# Designing a minibinder against shark CD209 antigen-like protein C

The target is CD209 antigen-like protein C from sharks (Selachii), possibly just one domain of it. The binding site is a largely hydrophobic patch where a helix meets neighbouring strands and loops. The binder is a 93-residue helical miniprotein.

Target sequence: MGLPCPQDGLYYFSSHTASWEEAQRFCKLLNADLVVINSSEEKKYLHVDMKNTCWIGLHDSVEEGKWHWVDGTDYDSTVKFWRSGQPNGNRNENCAAMTSDGEWHDWPCSSRHRLICEKSV

Starting binder: NELKKEIKELKEELKKLLKDPDAPDKTIDLAIKLAFVIVELRGEESGLDEEEVKEMKEEVKERTKMMQKIFKKFPGEERKELLEFYVDILLLQ

Predicted complex (target, then binder):
């Protein structure tokens, strides 16, 4: 057993893949959201259970370069775990996923990845 | 009191059914029953009338049946994980 969950909440790690919008819509049907990563401890907890690249609840599809968490958490005030050189300003890569090394990468939102849903308490 | 005791008993039974991968319909039926008793308790605590409680029960029933249809689209192990996640969310209510 690794560390206990660092926040009050429930997580679902999918085996199926979806586009980013399909993934967020799926989490919303479960009364949840794509995961919002608030701390290094949360990221480490999630990384332990991941098998592959997973969508997270972070995007800049409204305004390029302006990243937003799906639950309204202030992006500027949270820790960031971007892969070195990311995000690189590519207009076609407006959605964020966490890769198997625990770092974030921007991808086309139409890409198909596994997803992590989170329900906060 | 009677409702709180019933909730406790149903939660324990539901936890047992979640361990059985071959009983998803029974698990959904029990989750609906648990949600009904929770709605009755909240209605008593909030002073809601019988029609308000009845409508809340119908909403929970329809939502849970919709989720059951969605879960059937997934393979057995993922279906079980989804059911567990949904039930855990219901238990937070």
């Amino acid at each position: 057993m690794g560390l206990p969950c660092p926040q009050d909440g429930l997580y679902y790690f999918s085996s199926h893949t979806a586009s980013w919008e399909e993934a967020q819509r799926f989490c919303k049907l479960l009364n949840a959201d794509l995961v919002v990563i608030n701390s290094s401890e949360e990221k480490k907890y999630l990384h332990v259970d991941m098998k592959n690249t997973c969508w997270i609840g972070l995007h800049d599809s409204v305004e390029e370069g302006k990243w937003h968490w799906v639950d309204g958490t202030d992006y500027d005030s949270t820790v960031k775990f971007w892969r070195s050189g990311q995000p690189n300003g590519n207009r076609n890569e407006n959605c964020a996923a966490m890769t198997s090394d625990g770092e974030w990468h921007d991808w086309p939102c139409s890409s198909r990845h596994r997803l992590i849903c989170e329900k906060s308490v | 009191n009677e409702l709180k005791k019933e909730i406790k008993e149903l939660k324990e039974e539901l936890k047992k059914l979640l361990k059985d991968p071959d009983a998803p319909d029974k698990t959904i039926d029990l989750a609906i029953k648990l949600a009904f008793v929770i709605v009755e308790l909240r209605g008593e605590e909030s002073g809601l009338d019988e029609e308000e409680v009845k409508e809340m029960k119908e909403e929970v029933k329809e939502r849970t049946k919709m989720m059951q249809k969605i879960f059937k689209k997934f393979p057995g192990e993922e279906r079980k994980e989804l059911l567990e996640f949904y039930v855990d969310i219901l238990l937070l209510q």

All structures and outcomes here are computational predictions, and none has been measured.

At the start, binder helix 3 lies against target helix residues F26, L29 and L30. Binder helix 4 runs from target H16 past Y12 toward L10 and K119. Every interface residue numbered from 63 to 92 belongs to the binder, and all other numbered residues belong to the target. Each candidate is built on the current lead and compared with it.

## Helix 4 and the target's Y12–H16 stretch

Candidate 1 combines R63H with E78F and ranks far lower than the starting design. Binder R63, in helix 3, only grazes target L29 and N31. E78, in helix 4, hydrogen bonds to Y12, H16 and the backbone of S15 and H16. Phenylalanine cannot replace those bonds, a likely problem, although the candidate has no reliable pose to inspect.

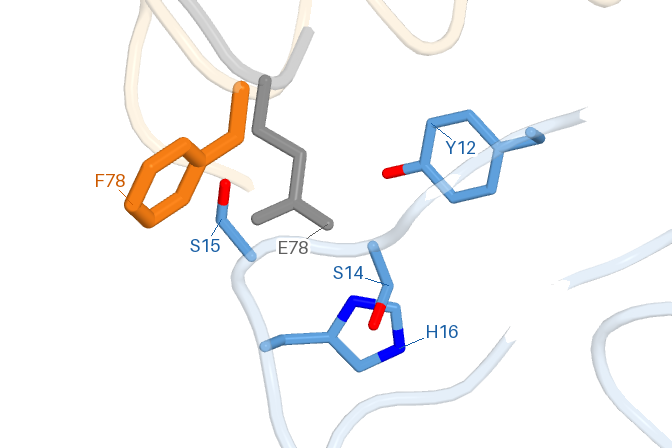
E78F beside Y12, S14, S15 and H16, with the old side chain gray, the new one orange and target residues blue. Each close-up shows one of several predicted models, with close polar atoms joined by dashes; a bond that most other predictions lack is treated as absent in the text.

With I70M and E78R, predicted binding is weaker. The methionine in helix 3 extends I70's contact with target F26 to L29 and L30, but R78 trades the glutamate's network for a hydrogen bond to S15. Arginine's side chain donates hydrogen bonds, so it is probably a poor partner for backbone NH groups.

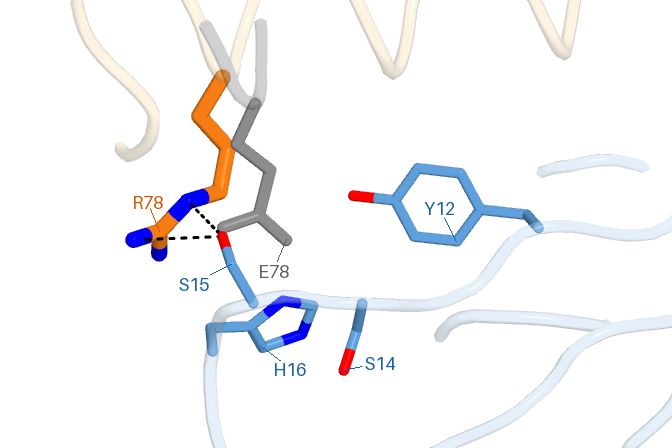
E78R with target Y12, S14, S15 and H16.

E78I plus F85E is predicted to be severely damaging. Binder F85 normally sits mid-helix 4 among target L10, Y11, Y12, L30, A32 and C117. Glutamate would put a charge in that hydrophobic pocket, while isoleucine removes the polar group at 78. No dependable complex emerges, and either change could be responsible.

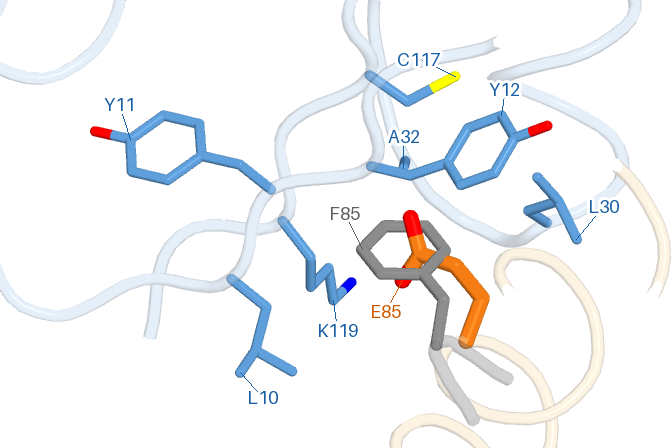
F85E laid onto the earlier pose, among target L10, Y11, Y12, L30, A32, C117 and K119.

Candidate 4 carries E78M and F85L, and its predicted affinity is much lower. Leucine keeps position 85 hydrophobic but offers less surface than the ring, and methionine is no substitute for a carboxylate. The binder again lacks a convincing placement.

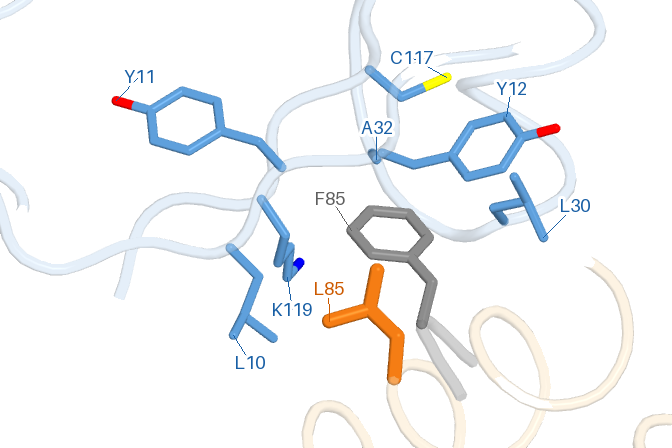
F85L laid onto the earlier pose, near target L10, Y12, L30, A32 and C117.

Pairing E78K with L82M is far inferior by the score. Lysine reverses the charge at 78, and methionine lengthens a helix 4 side chain that rests on target Y12 and F26. The pose is too uncertain to read, but every candidate so far has given up E78, which suggests its hydrogen bonds matter.

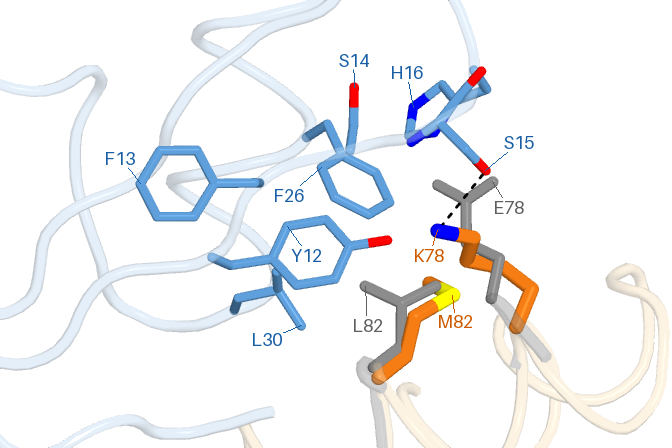
E78K and L82M beside target Y12, S15, H16, F26 and L30.

## Helix 3 and the hydrophobic face of helix 4

Candidate 6, R63W with I70E, ranks lower. The tryptophan lies against target L29, L30 and N31 and hydrogen bonds to the L29 backbone. Meanwhile, position 70 leaves F26 and touches L29 instead. Replacing hydrophobic cover on F26 with a charged group may cost more than the tryptophan adds.

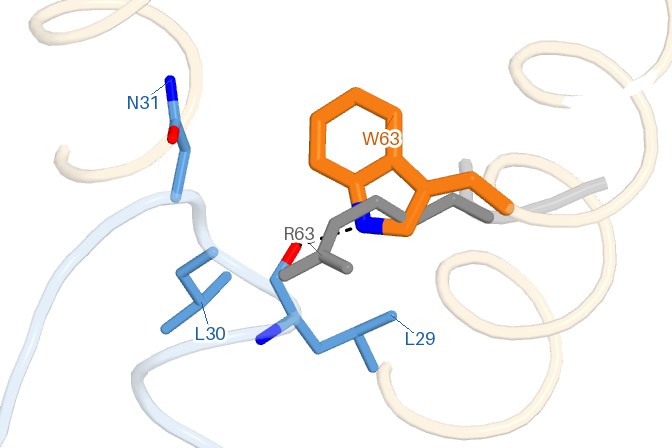
R63W by target L29, L30 and N31, with the old binder laid onto the new pose.

L82A and L92S together are predicted to be tolerated, with little change either way. A82 keeps target Y12 but loses F26, and S92, at the end of helix 4, contacts V121 instead of L10. Neither leucine appears essential, but the starting design remains the current lead.

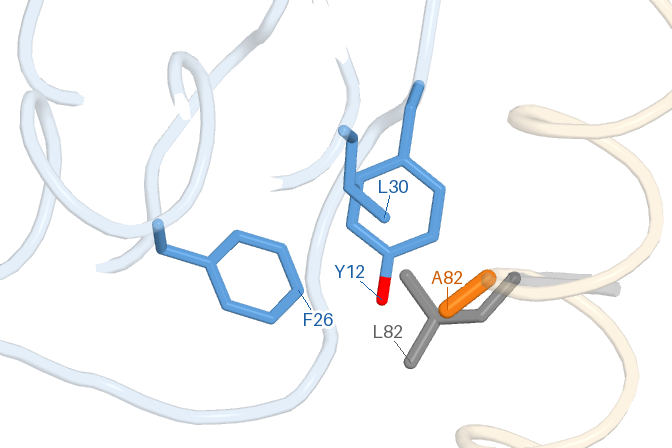
L82A with target Y12, F26 and L30.

Predicted binding becomes much weaker with R63I and I89V. Binder I89, in helix 4, rests against target K119, and valine shortens it by a methyl group. R63 has little contact to lose. These modest contacts do not explain why the candidate has no credible pose.

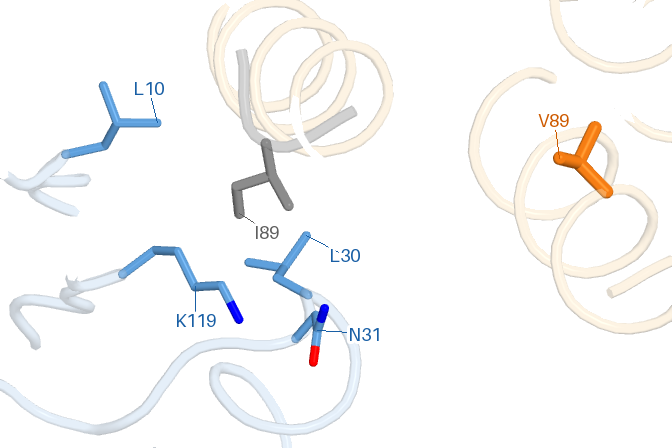
I89V laid onto the earlier pose, near target L10, L30, N31 and K119.

Candidate 9 makes E78S and F85E and ranks far lower. Serine is polar but probably too short to span E78's partners, and glutamate again replaces the ring in the hydrophobic pocket. The prediction settles on no clear binding mode.

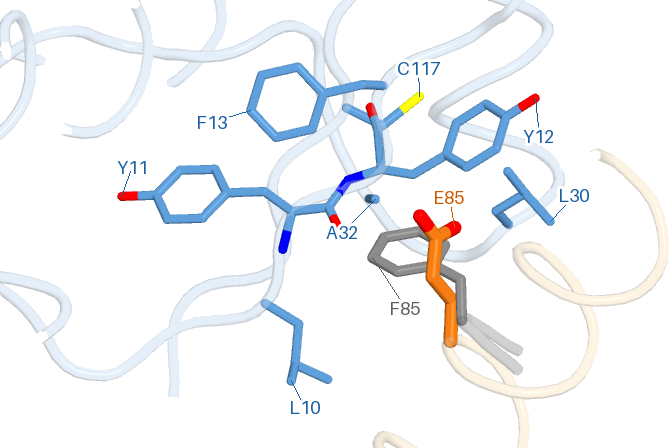
F85E laid onto the earlier pose, among target L10, Y11, Y12, F13, L30, A32 and C117.

## The binder loop and the contacts around L29 and L30

For M66E with F74L, predicted affinity is higher, and this candidate becomes the current lead. Binder M66, in helix 3, has no steady target contact, whereas E66 lies against L29, which binder M67 now leaves. In the loop, L74 keeps F74's contact with H16 but drops F26. Glutamate may suit a spot near the target's positive R25, though the two mutations cannot be separated.

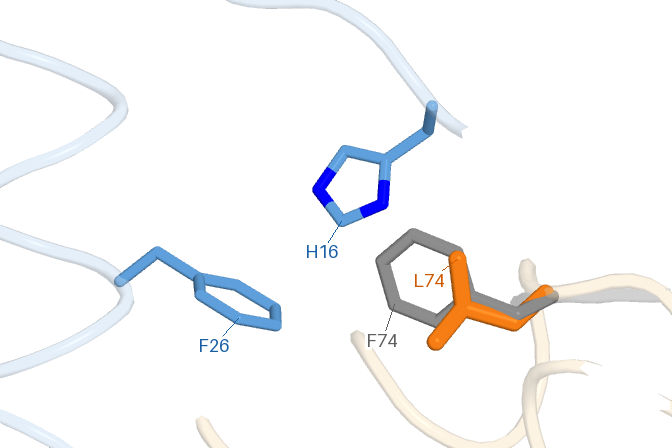
F74L beside target H16 and F26.

Adding R63Q and E81F leaves the ranking essentially unchanged. Glutamine touches target L29, as R63 does in the current lead. In helix 4, E81 only brushes Y12 and F13, and F81 only brushes Y12, so the ring seems to find little to bury. Neither mutation is kept.

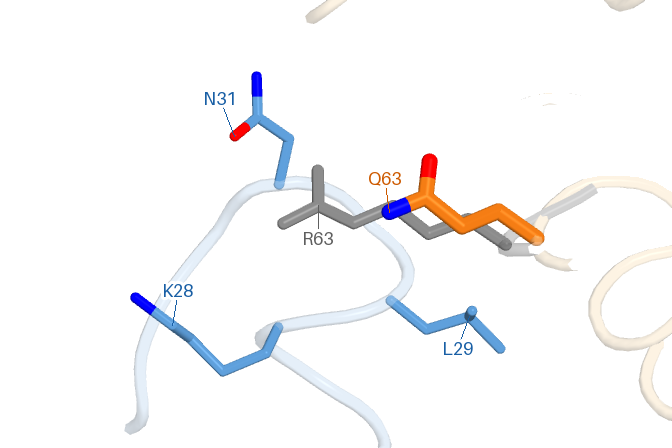
R63Q near target K28, L29 and N31.

Candidate 12 introduces E66F and L82M, which are predicted to be highly damaging. It replaces the newly acquired glutamate beside target L29 and alters a leucine that now contacts Y12, F26 and L30. As in candidate 5, L82M comes without a trustworthy pose, but its partner mutation could be to blame each time.

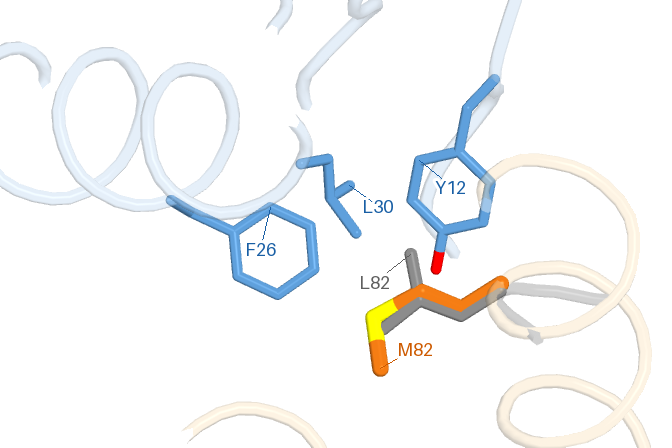
L82M with target Y12, F26 and L30.

R63P combined with Y86V is inferior by the score. P63 scarcely reaches target L29, and V86, in helix 4, nearly loses the tyrosine's contact with L30. Binder L74 also slips off H16. Both new side chains are shorter, and proline may additionally distort helix 3.

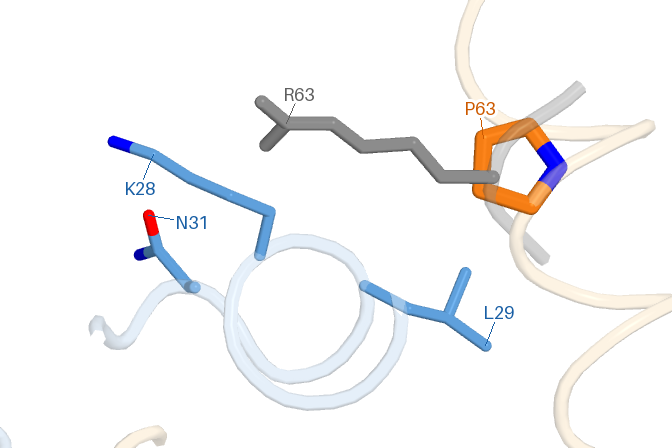
R63P near target K28, L29 and N31.

With E84T and I89Y, predicted affinity is far lower. Position 84, in helix 4, has no stable target contact before or after. Y89 lies on N31 instead of K119, and binder F85 picks up K119, including a backbone hydrogen bond. Both F85 and D88 leave L10, and M67 leaves L30, suggesting that the bulky tyrosine shifts the binder on the patch.

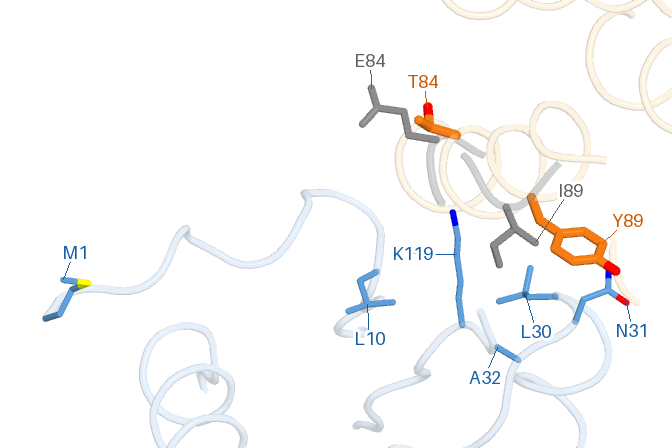
I89Y and E84T with target M1, L10, L30, N31, A32 and K119.

Candidate 15 has R63Y and Y86L and ranks much lower. Y63 gains a hydrogen bond to the target L29 backbone, L86 still touches L30, and binder M67 replaces E66 against L29. The contacts hardly account for so large a drop. As with W63, the extra backbone bond does not guarantee a higher rank.

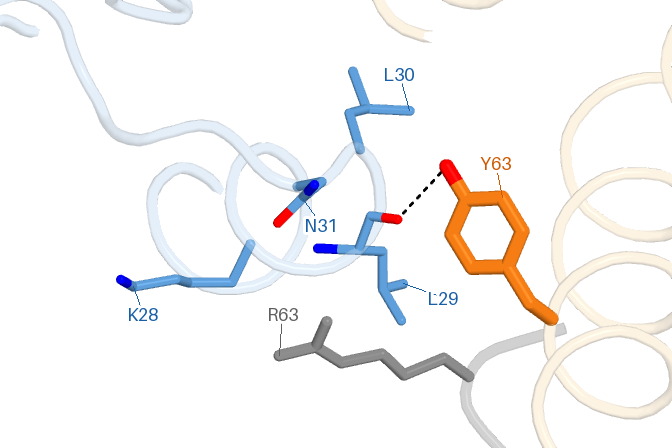
R63Y beside target K28, L29, L30 and N31.

## Along helix 4 and across to the target helix

E81R together with L92S gives stronger predicted binding, and both join the current lead. Where E81 only skims the target, R81 hydrogen bonds to S15 and the backbone of F13. S92 keeps V121 and releases L10. Arginine's reach and hydrogen bond donors are a plausible source of the gain, since L92S was part of a neutral pair earlier, but neither is tested alone.

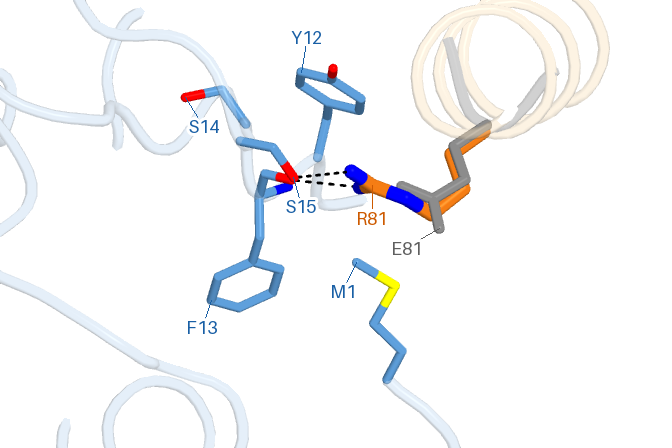
E81R with target M1, Y12, F13, S14 and S15.

Candidate 17, R81K with I89L, is markedly inferior by the score. Lysine preserves the hydrogen bonds to target F13 and S15, and L89 adds L10 and L30 to its contact with K119. Binder R63 gains a hydrogen bond to N31, while S92 loses V121. The contacts leave the decline unexplained, although all the substitutions tried at 89 occur in candidates that rank far lower.

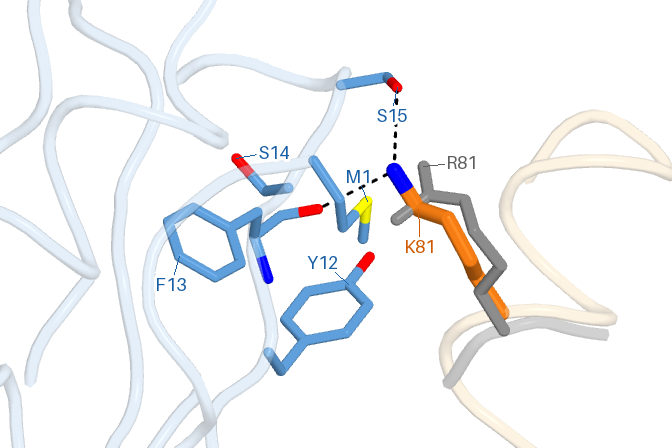
R81K with target M1, Y12, F13, S14 and S15.

When L82V accompanies F85I, predicted binding is weaker. V82 loses target L30, and I85 retains only Y12 from the phenylalanine's pocket. Nearby, binder R81 loses its bond to S15, Y86 leaves L30 and D88 leaves L10. A short, branched side chain at 85 probably cannot fill the space the ring occupies.

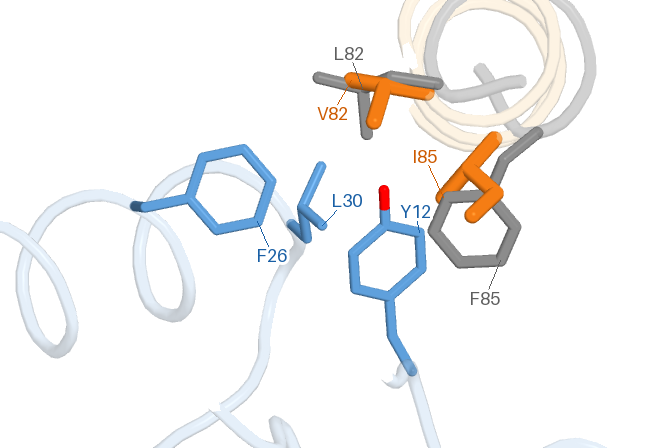
F85I and L82V by target Y12, F26 and L30, with the old binder laid onto the new pose.

The combination of R63D and L82A is predicted to be advantageous and becomes the current lead. D63 stays against target L29 and forms a salt bridge with R25, turning a like charge into a complementary one. A82 keeps only Y12, but binder L74 gains F26, F71 gains L30 and I89 gains N31. Alanine may let its neighbours settle closer, so the credit could be shared.

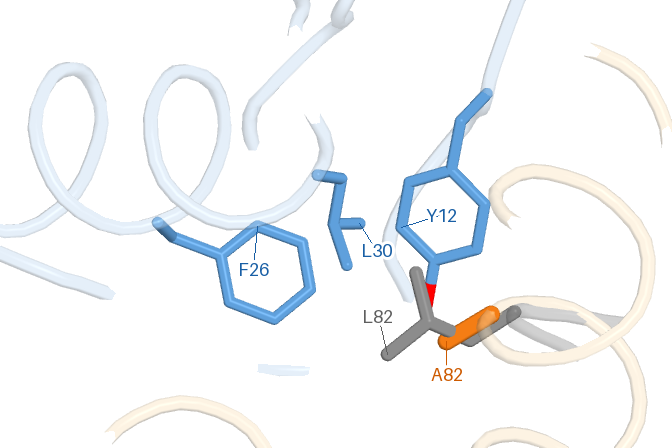
L82A with target Y12, F26 and L30.

## What this target wants from a binder

Candidate 19 is the best design overall, carrying R63D, M66E, F74L, E81R, L82A and L92S. It ranks far higher than the starting design, and its interface is predicted with confidence.

Final binder: NELKKEIKELKEELKKLLKDPDAPDKTIDLAIKLAFVIVELRGEESGLDEEEVKEMKEEVKEDTKEMQKIFKKLPGEERKRALEFYVDILLSQ

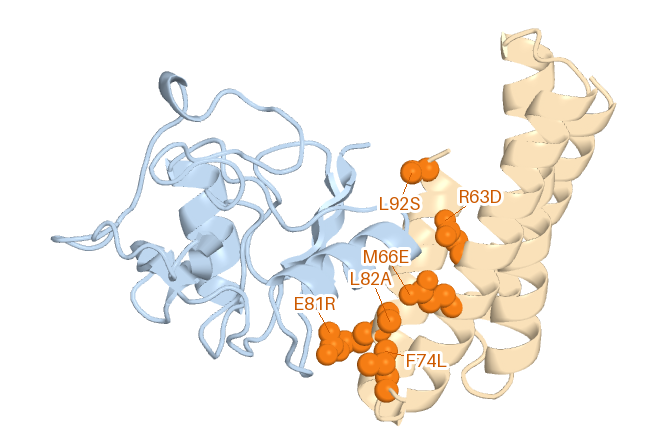
The final complex, with the target pale blue, the binder pale orange and side chains that differ from the start as orange spheres.

The predictions favor a hydrophobic centre with well-matched polar edges. At the centre, binder F85 fills the pocket formed by target L10, Y11, Y12, L30, A32 and C117. Binder M67, F71 and Y86 cover L30, I70 and L74 cover F26, and I89 lies against N31 and K119. Positions 82 and 92 can be as small as alanine and serine.

On one edge, the predictions favor glutamate at binder position 78, bonding to target Y12 and the S15–H16 loop, and arginine at 81, reaching S15 and the F13 backbone. On the other, they favor acidic side chains at 63 and 66, both of which form salt bridges with target R25 in the final model.

Every mutation was tested in a pair, so the cautions are inferences. The predictions argue against replacing E78, F85, I89 or Y86, even with similar side chains, and against a charge at 70, methionine at 82 or proline at 63. They favor the right shape and charge at each position over simply adding contacts.